# Shaping a minibinder against a DUF3303 protein

A proline at the start of a helix marks the site on this target, a bacterial DUF3303 domain-containing protein. Both helices of a 70-residue minibinder gather around it, the first running along a target strand and the second along the proline's helix. All structures and binding outcomes here are computed predictions, and none has been measured in an experiment.

Target sequence: MKHMIEWAFSSDTYERGMKQFLETGGPDPEGVKTIGRWHAPGSKYGFHLVEADPVDVTKLTAQWASLVDVTITPVIDDEEAKKGLSATF

Starting binder: DELTPEERARKRREARSFRRRARKLVRQAMKIVRVMRRNGYSDDAIREYVEAARAVIAKMRREFRAIMAQ

Backbone model:
């Protein structure tokens, strides 16, 4: 299952969060595969697309939820969407 | 005692932020459970996810309490 994670620092967490990213590299926990990770210029917010079962996404959330506001949205790609839409239309 | 007005204001902002983020994570977990059901995940897999999501919130709460004690 694919998840689009939108993440954002506050002014109170930005510096701690950047230090954690620089120190750790934001590694993939077991069971999580990063498809892509993007930062807005300045890294105050961004987007992180992963392939994982929901239980494994919690490992990633556990690393960051004290520092960032996260919005986790299940998503599908064009191929997956075509399969679903073809069954309907 | 020792907290400046600025430190007190920061701690209040962090408390509001923590409560907001925790509530949001609960709402997101409920949404994800609905998606898991639609995608054929077993009841056992859903229970495992719910326990993991609760553990994340518990971890956030412990970290928040540690920050407030400084």
């Amino acid at each position: 299952m694919k998840h689009m994670i939108e993440w954002a620092f506050s002014s109170d967490t930005y510096e701690r969060g950047m230090k954690q990213f620089l120190e750790t590299g934001g590694p993939d926990p077991e069971g999580v595969k990063t498809i892509g990770r993007w930062h807005a210029p300045g890294s105050k917010y961004g987007f992180h697309l992963v392939e994982a079962d929901p239980v494994d996404v919690t490992k990633l959330t556990a690393q960051w939820a004290s520092l960032v506001d996260v919005t986790i949205t299940p998503v599908i790609d064009d191929e997956e969407a075509k399969k679903g839409l073809s069954a309907t239309f | 005692d020792e907290l400046t007005p600025e430190e007190r204001a920061r701690k209040r902002r962090e408390a509001r932020s923590f409560r907001r983020r925790a509530r949001k994570l609960v709402r997101q977990a409920m949404k994800i459970v609905r998606v898991m059901r639609r995608n054929g995940y077993s009841d056992d897999a859903i229970r495992e996810y719910v326990e993991a999501a609760r553990a994340v919130i518990a971890k956030m709460r412990r970290e928040f309490r540690a920050i407030m004690a400084q």

Each mutant is made from the best design so far and compared with it. Changes are always in the binder and carry forward only when the prediction improves.

## The two helical faces

Q28 hydrogen-bonds to the backbone of target V70 and I72, K31 grazes the same strand, and V56 rests on target T58, T61 and A62. Quick sanity check on Q28Y, K31W and V56L: gain, loss, or wash? A large predicted loss. No reliable pose emerges. All three side chains grow, so crowding is plausible, but none can be singled out.

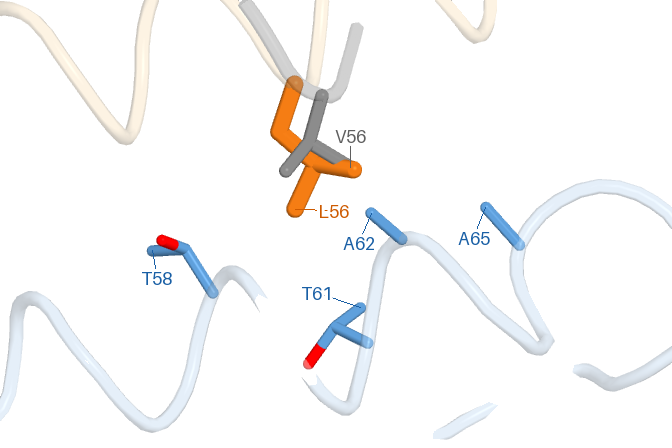
V56L, with the old side chain in gray, the new one in orange, and target T58, T61, A62 and A65 in blue. Dashes in these pictures mark polar contacts in a single prediction; only those that persist from model to model count as bonds in the text.

R13 forms a salt bridge with target D12, V35 lies against target M1 and P74, and E48 meets target V55. Would you keep the R13F, V35W and E48H mutant or drop it? Either way; predicted binding hardly shifts, so the starting design stays. Each new ring retains its predecessor's partners. Binder S17 gains hydrogen bonds to target S10 and D12, perhaps offsetting losses such as the salt bridge from binder K24 to target D69.

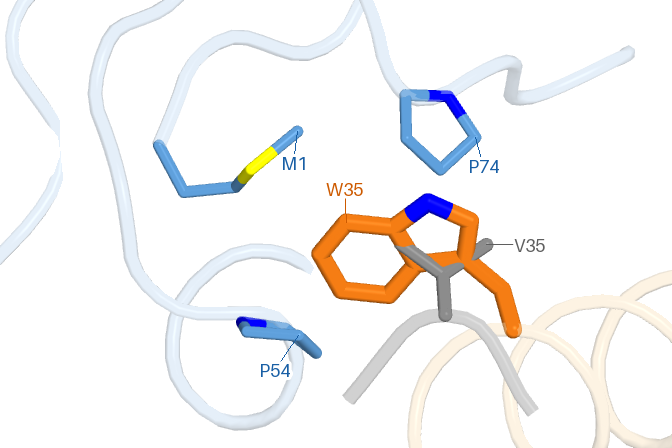
V35W beside target M1, P54 and P74.

K31 skims the target strand, Y49 covers target P54 and T58, and E63 hydrogen-bonds to target S66. Do K31L, Y49S and E63H help or hurt? They hurt predicted binding badly. The binder's placement becomes uncertain. Losing the ring over P54 may be responsible, though that change is not isolated.

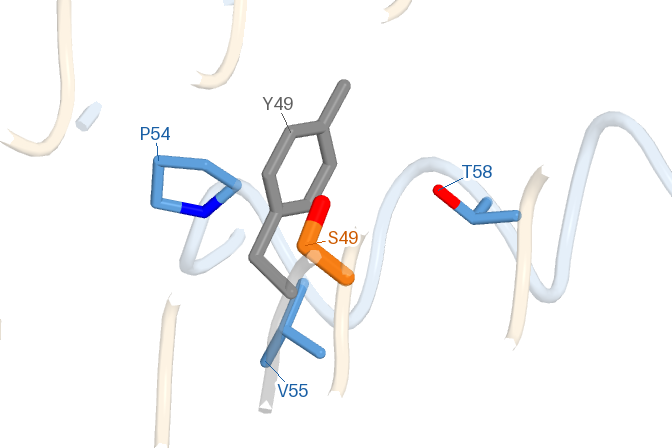
Y49S with target P54, V55 and T58.

E14 sits near the like-charged target D12, L25 brushes target T61, A65 and V70, and A52 contacts target T58. Is binding preserved, improved, or reduced following E14S, L25K and A52D? Sharply reduced, by prediction. There is no trustworthy pose, possibly because K25 and D52 bring charges where they would have to shed water.

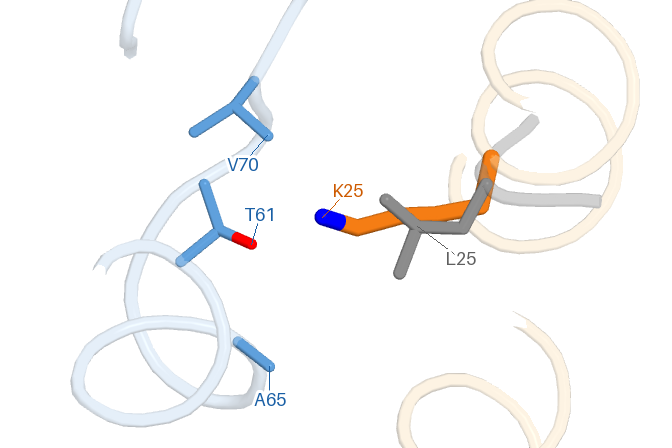
L25K near target T61, A65 and V70.

## The D12 loop and the P54 helix

Aspartate at binder position 14 keeps the negative charge near target D12 on a shorter side chain. What happens to binding in the E14D mutant? It is predicted to go down. The like charges remain close, while binder R13 loses its salt bridge to D12 and binder R21 its hydrogen bond to the target A65 backbone. Shortening seems to unsettle other contacts without relieving the repulsion.

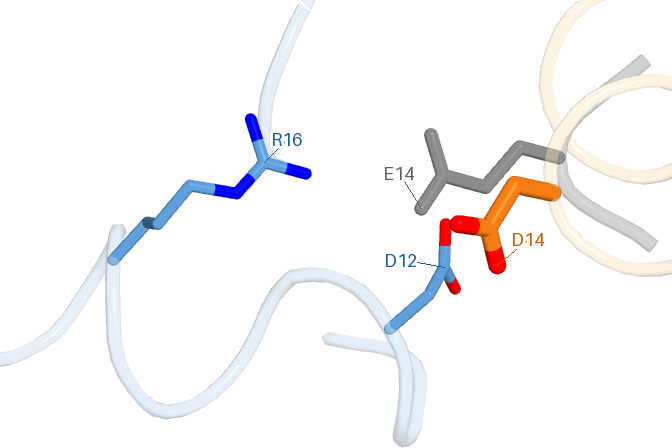
E14D with target D12 and R16.

M36, late in the first helix, leans on target P54. Would M36F be a gain or a loss for binding? A large computed loss. The complex can no longer be modelled with confidence. A rigid ring may not fit where flexible methionine bends around the proline.

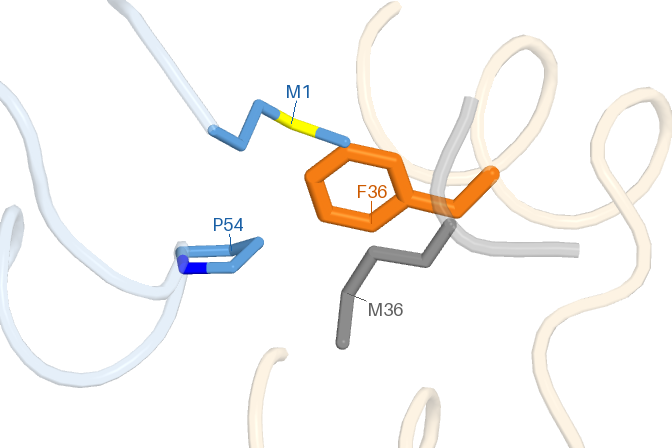
M36F beside target M1 and P54.

R13 pairs with target D12, A52 sits against target T58, and K59 hydrogen-bonds to the target A62 backbone. Quick check on R13Q, A52N and K59H: gain, loss, or wash? A heavy loss in predicted binding. N52 still meets T58, but Q13 only grazes target S11 and H59 scarcely reaches A62. The lost polar contacts or the larger, polar residue at 52 could each contribute.

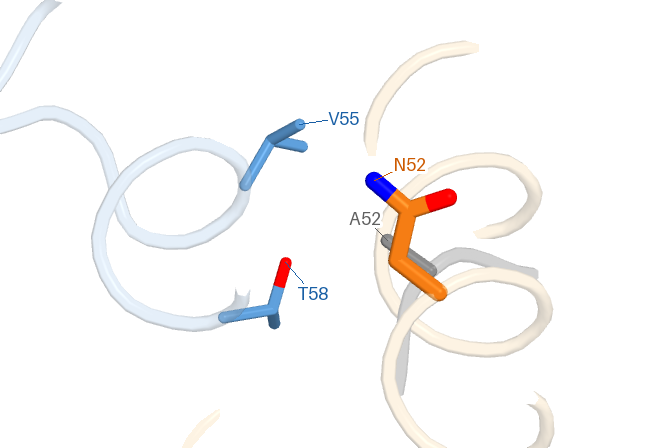
A52N with target V55 and T58.

## The strand edge and its surroundings

Q28, in the first helix, bonds to the backbone of target V70 and I72 and lies against T71. Would you keep the Q28R mutant or drop it? Drop it; predicted binding suffers greatly. No dependable pose remains, suggesting that arginine is too long for a position so close to the strand.

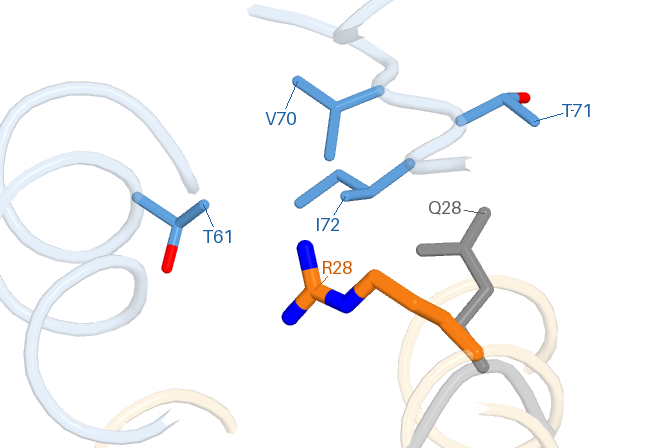
Q28R with target T61, V70, T71 and I72.

Serine offers a short hydroxyl side chain in place of that same strand-binding glutamine. Does Q28S help or hurt? It helps in the prediction, and this mutant becomes the best design so far. S28 nestles against target I72 and hydrogen-bonds to its backbone. Binder R20 now touches target D69, and binder R21 touches target S66 and V68, although R13 loses its salt bridge and K24 its hydrogen bonds to target V70 and T71. A small polar residue probably lets the helix settle more comfortably, consistent with the poor showing of the arginine and tyrosine mutants.

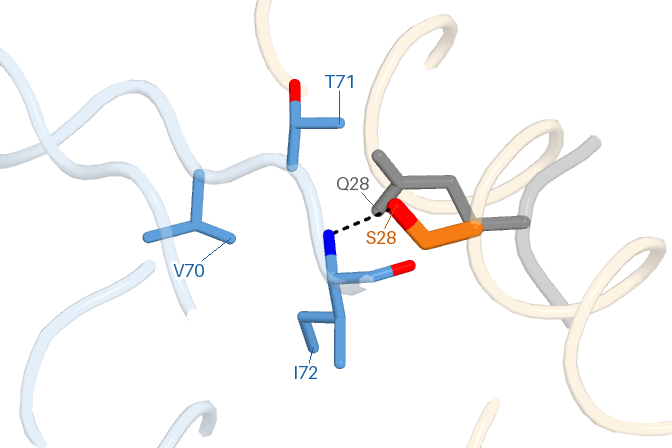
Q28S beside target V70, T71 and I72.

Binder M30, in the same helix, makes no lasting contact with the target. Is binding preserved, improved, or reduced following M30R? Preserved, as modelled, and methionine stays. Arginine finds no steady partner either, which likely explains the indifference.

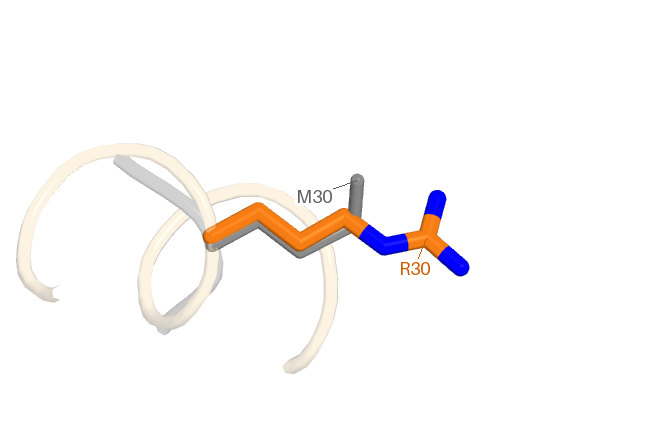
M30R, with no target residue near enough to draw.

K31 now hydrogen-bonds to target T73 and the I72 backbone, V56 touches target T58 and A62, and M60 covers target A65. What happens to binding in the K31F, V56S and M60H mutant? It is expected to fall steeply. F31 lies on target T73 and P74 without the hydrogen bonds, S56 hardly reaches the target helix, and H60 meets A65 and S66. The links from binder K24 to target D69 and from binder E63 to target S66 also vanish. Lost polar bonds and thinner packing may both matter.

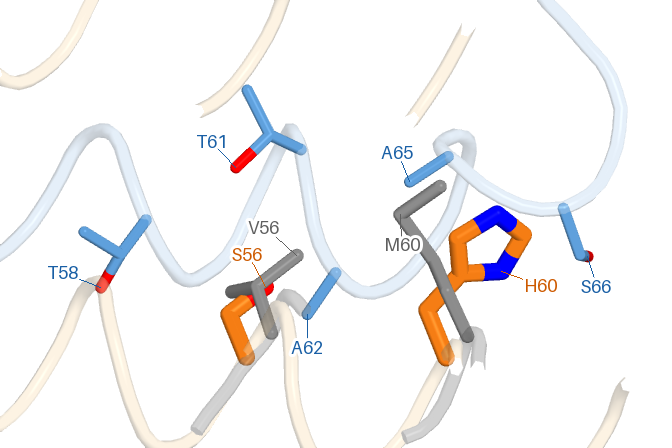
M60H and V56S with target T58, T61, A62, A65 and S66.

## Around M1 and P54, and the rim of the site

N39, at the end of the first helix, only brushes target M1. Would N39R be a gain or a loss? Neither one, by prediction, so it is not adopted here. Arginine does rest against M1, but that added contact apparently counts for little alone.

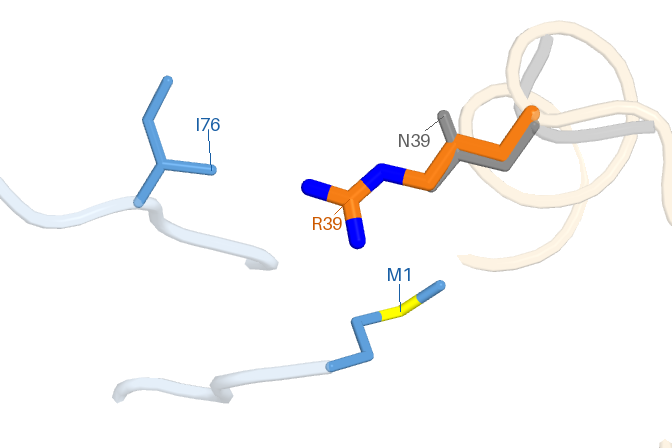
N39R near target M1 and I76.

Y49, in the second helix, spreads over target P54, V55 and T58. Quick sanity check on Y49F: gain, loss, or wash? A predicted wash, and tyrosine stays. Phenylalanine still covers P54 and T58, suggesting that the ring matters more than the hydroxyl.

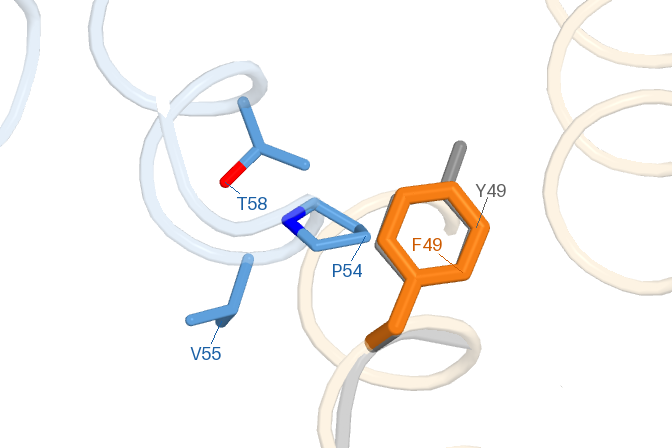
Y49F with target P54, V55 and T58.

K31 donates hydrogen bonds to target T73 and the I72 backbone. Would you keep the K31R mutant or drop it? Either way; computed binding is about level, so lysine remains. Arginine keeps the backbone bond and lies along target T73 and P74, while binder K24 loses its salt bridge to target D69. The gains and losses may cancel.

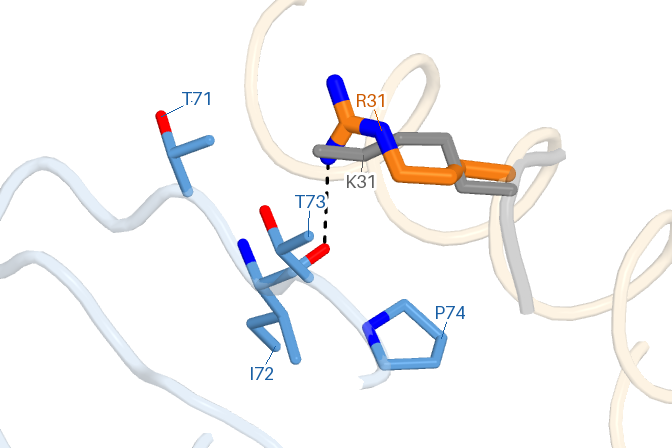
K31R along target T71, I72, T73 and P74.

Y41, in the loop joining the binder's helices, touches target M1 and P54. Does Y41N help or hurt? Neither, in the prediction, and tyrosine is retained. Asparagine makes no steady contact, so this packing appears dispensable.

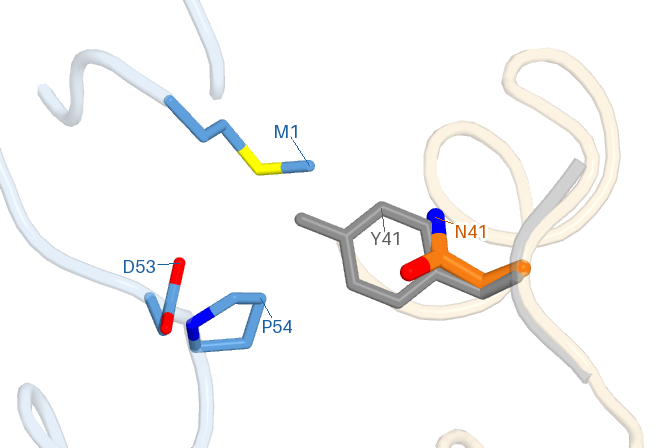
Y41N with target M1, D53 and P54.

In the best design so far, R13 and I67 lack steady target contacts, and N39 just reaches target M1. Is binding preserved, improved, or reduced following R13I, N39R and I67L? Predicted binding improves, and all three changes carry forward. I13 rests on target D12, R39 rests on M1, and L67 lightly touches target R16. Binder S17 gains hydrogen bonds to target S10 and D12, binder R21 gains one to the target S66 backbone, and binder E14 no longer holds its charge close to D12. Since N39R alone is neutral, the benefit probably involves the other changes or their combination with it.

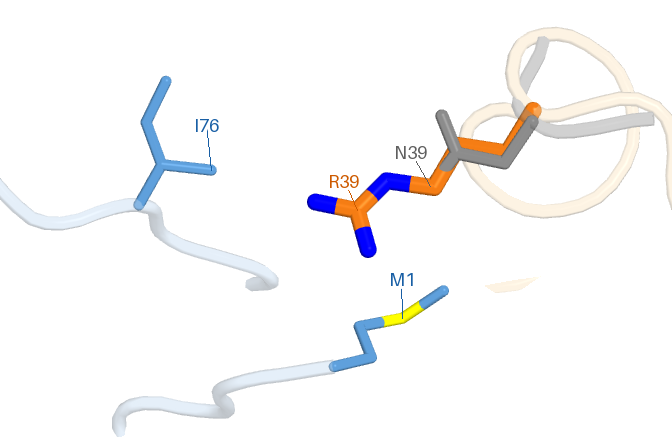
N39R beside target M1 and I76.

Binder M36 still sits against target P54. What happens to binding in the M36R mutant? It is predicted to drop sharply, so methionine stays. No convincing pose is found. Together with M36F, this suggests a snug nonpolar spot that takes neither a rigid ring nor a long charged side chain.

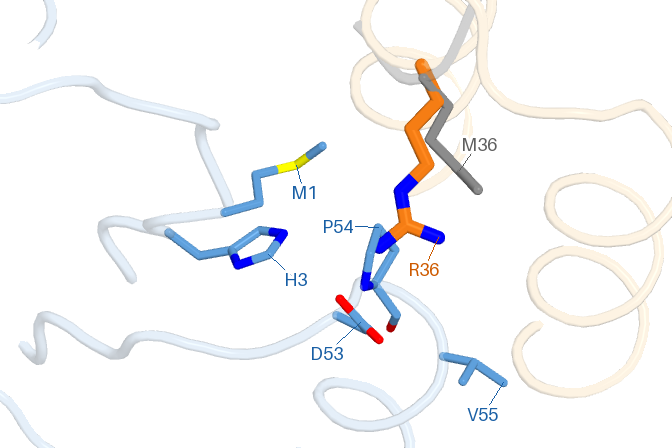
M36R laid onto the earlier design's pose, with target M1, H3, D53, P54 and V55.

## The whole interface

The best design overall carries R13I, Q28S, N39R and I67L. It is predicted to bind better than the starting design, and its interface is modelled with confidence.

Final binder: DELTPEERARKRIEARSFRRRARKLVRSAMKIVRVMRRRGYSDDAIREYVEAARAVIAKMRREFRALMAQ

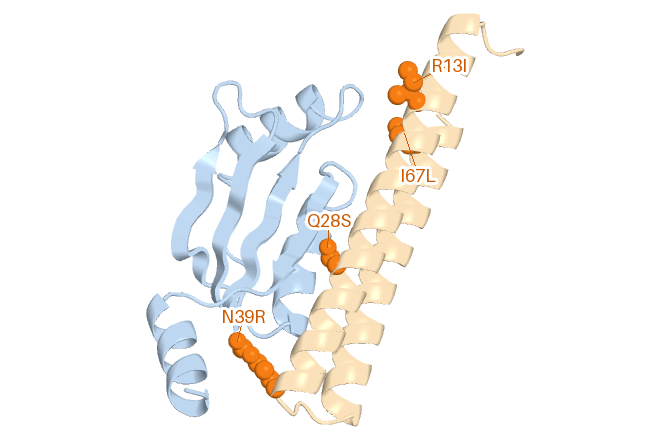
The final complex, with the target in pale blue, the binder in pale orange and the side chains that differ from the start as orange spheres.

Along the target strand, the predictions favor a small hydrogen-bonding residue at binder position 28 and lysine or arginine at 31, both reaching the I72 backbone. Binder R20 and K24 supply positive charge for target D69. Around target P54, the predictions favor flexible methionine at 36, alongside binder I32, and accept tyrosine or phenylalanine at 49. Binder positions 30, 39 and 41 tolerate the substitutions tried.

On weaker evidence from combined changes, they favor compact nonpolar residues at binder positions 52 and 56 against the target helix, and isoleucine at 13 beside target D12, with binder S17 bonding to that loop. They argue against bulk at 28, phenylalanine or arginine at 36 and aspartate at 14, and more tentatively against new charges at 25 and 52 or removing the ring at 49.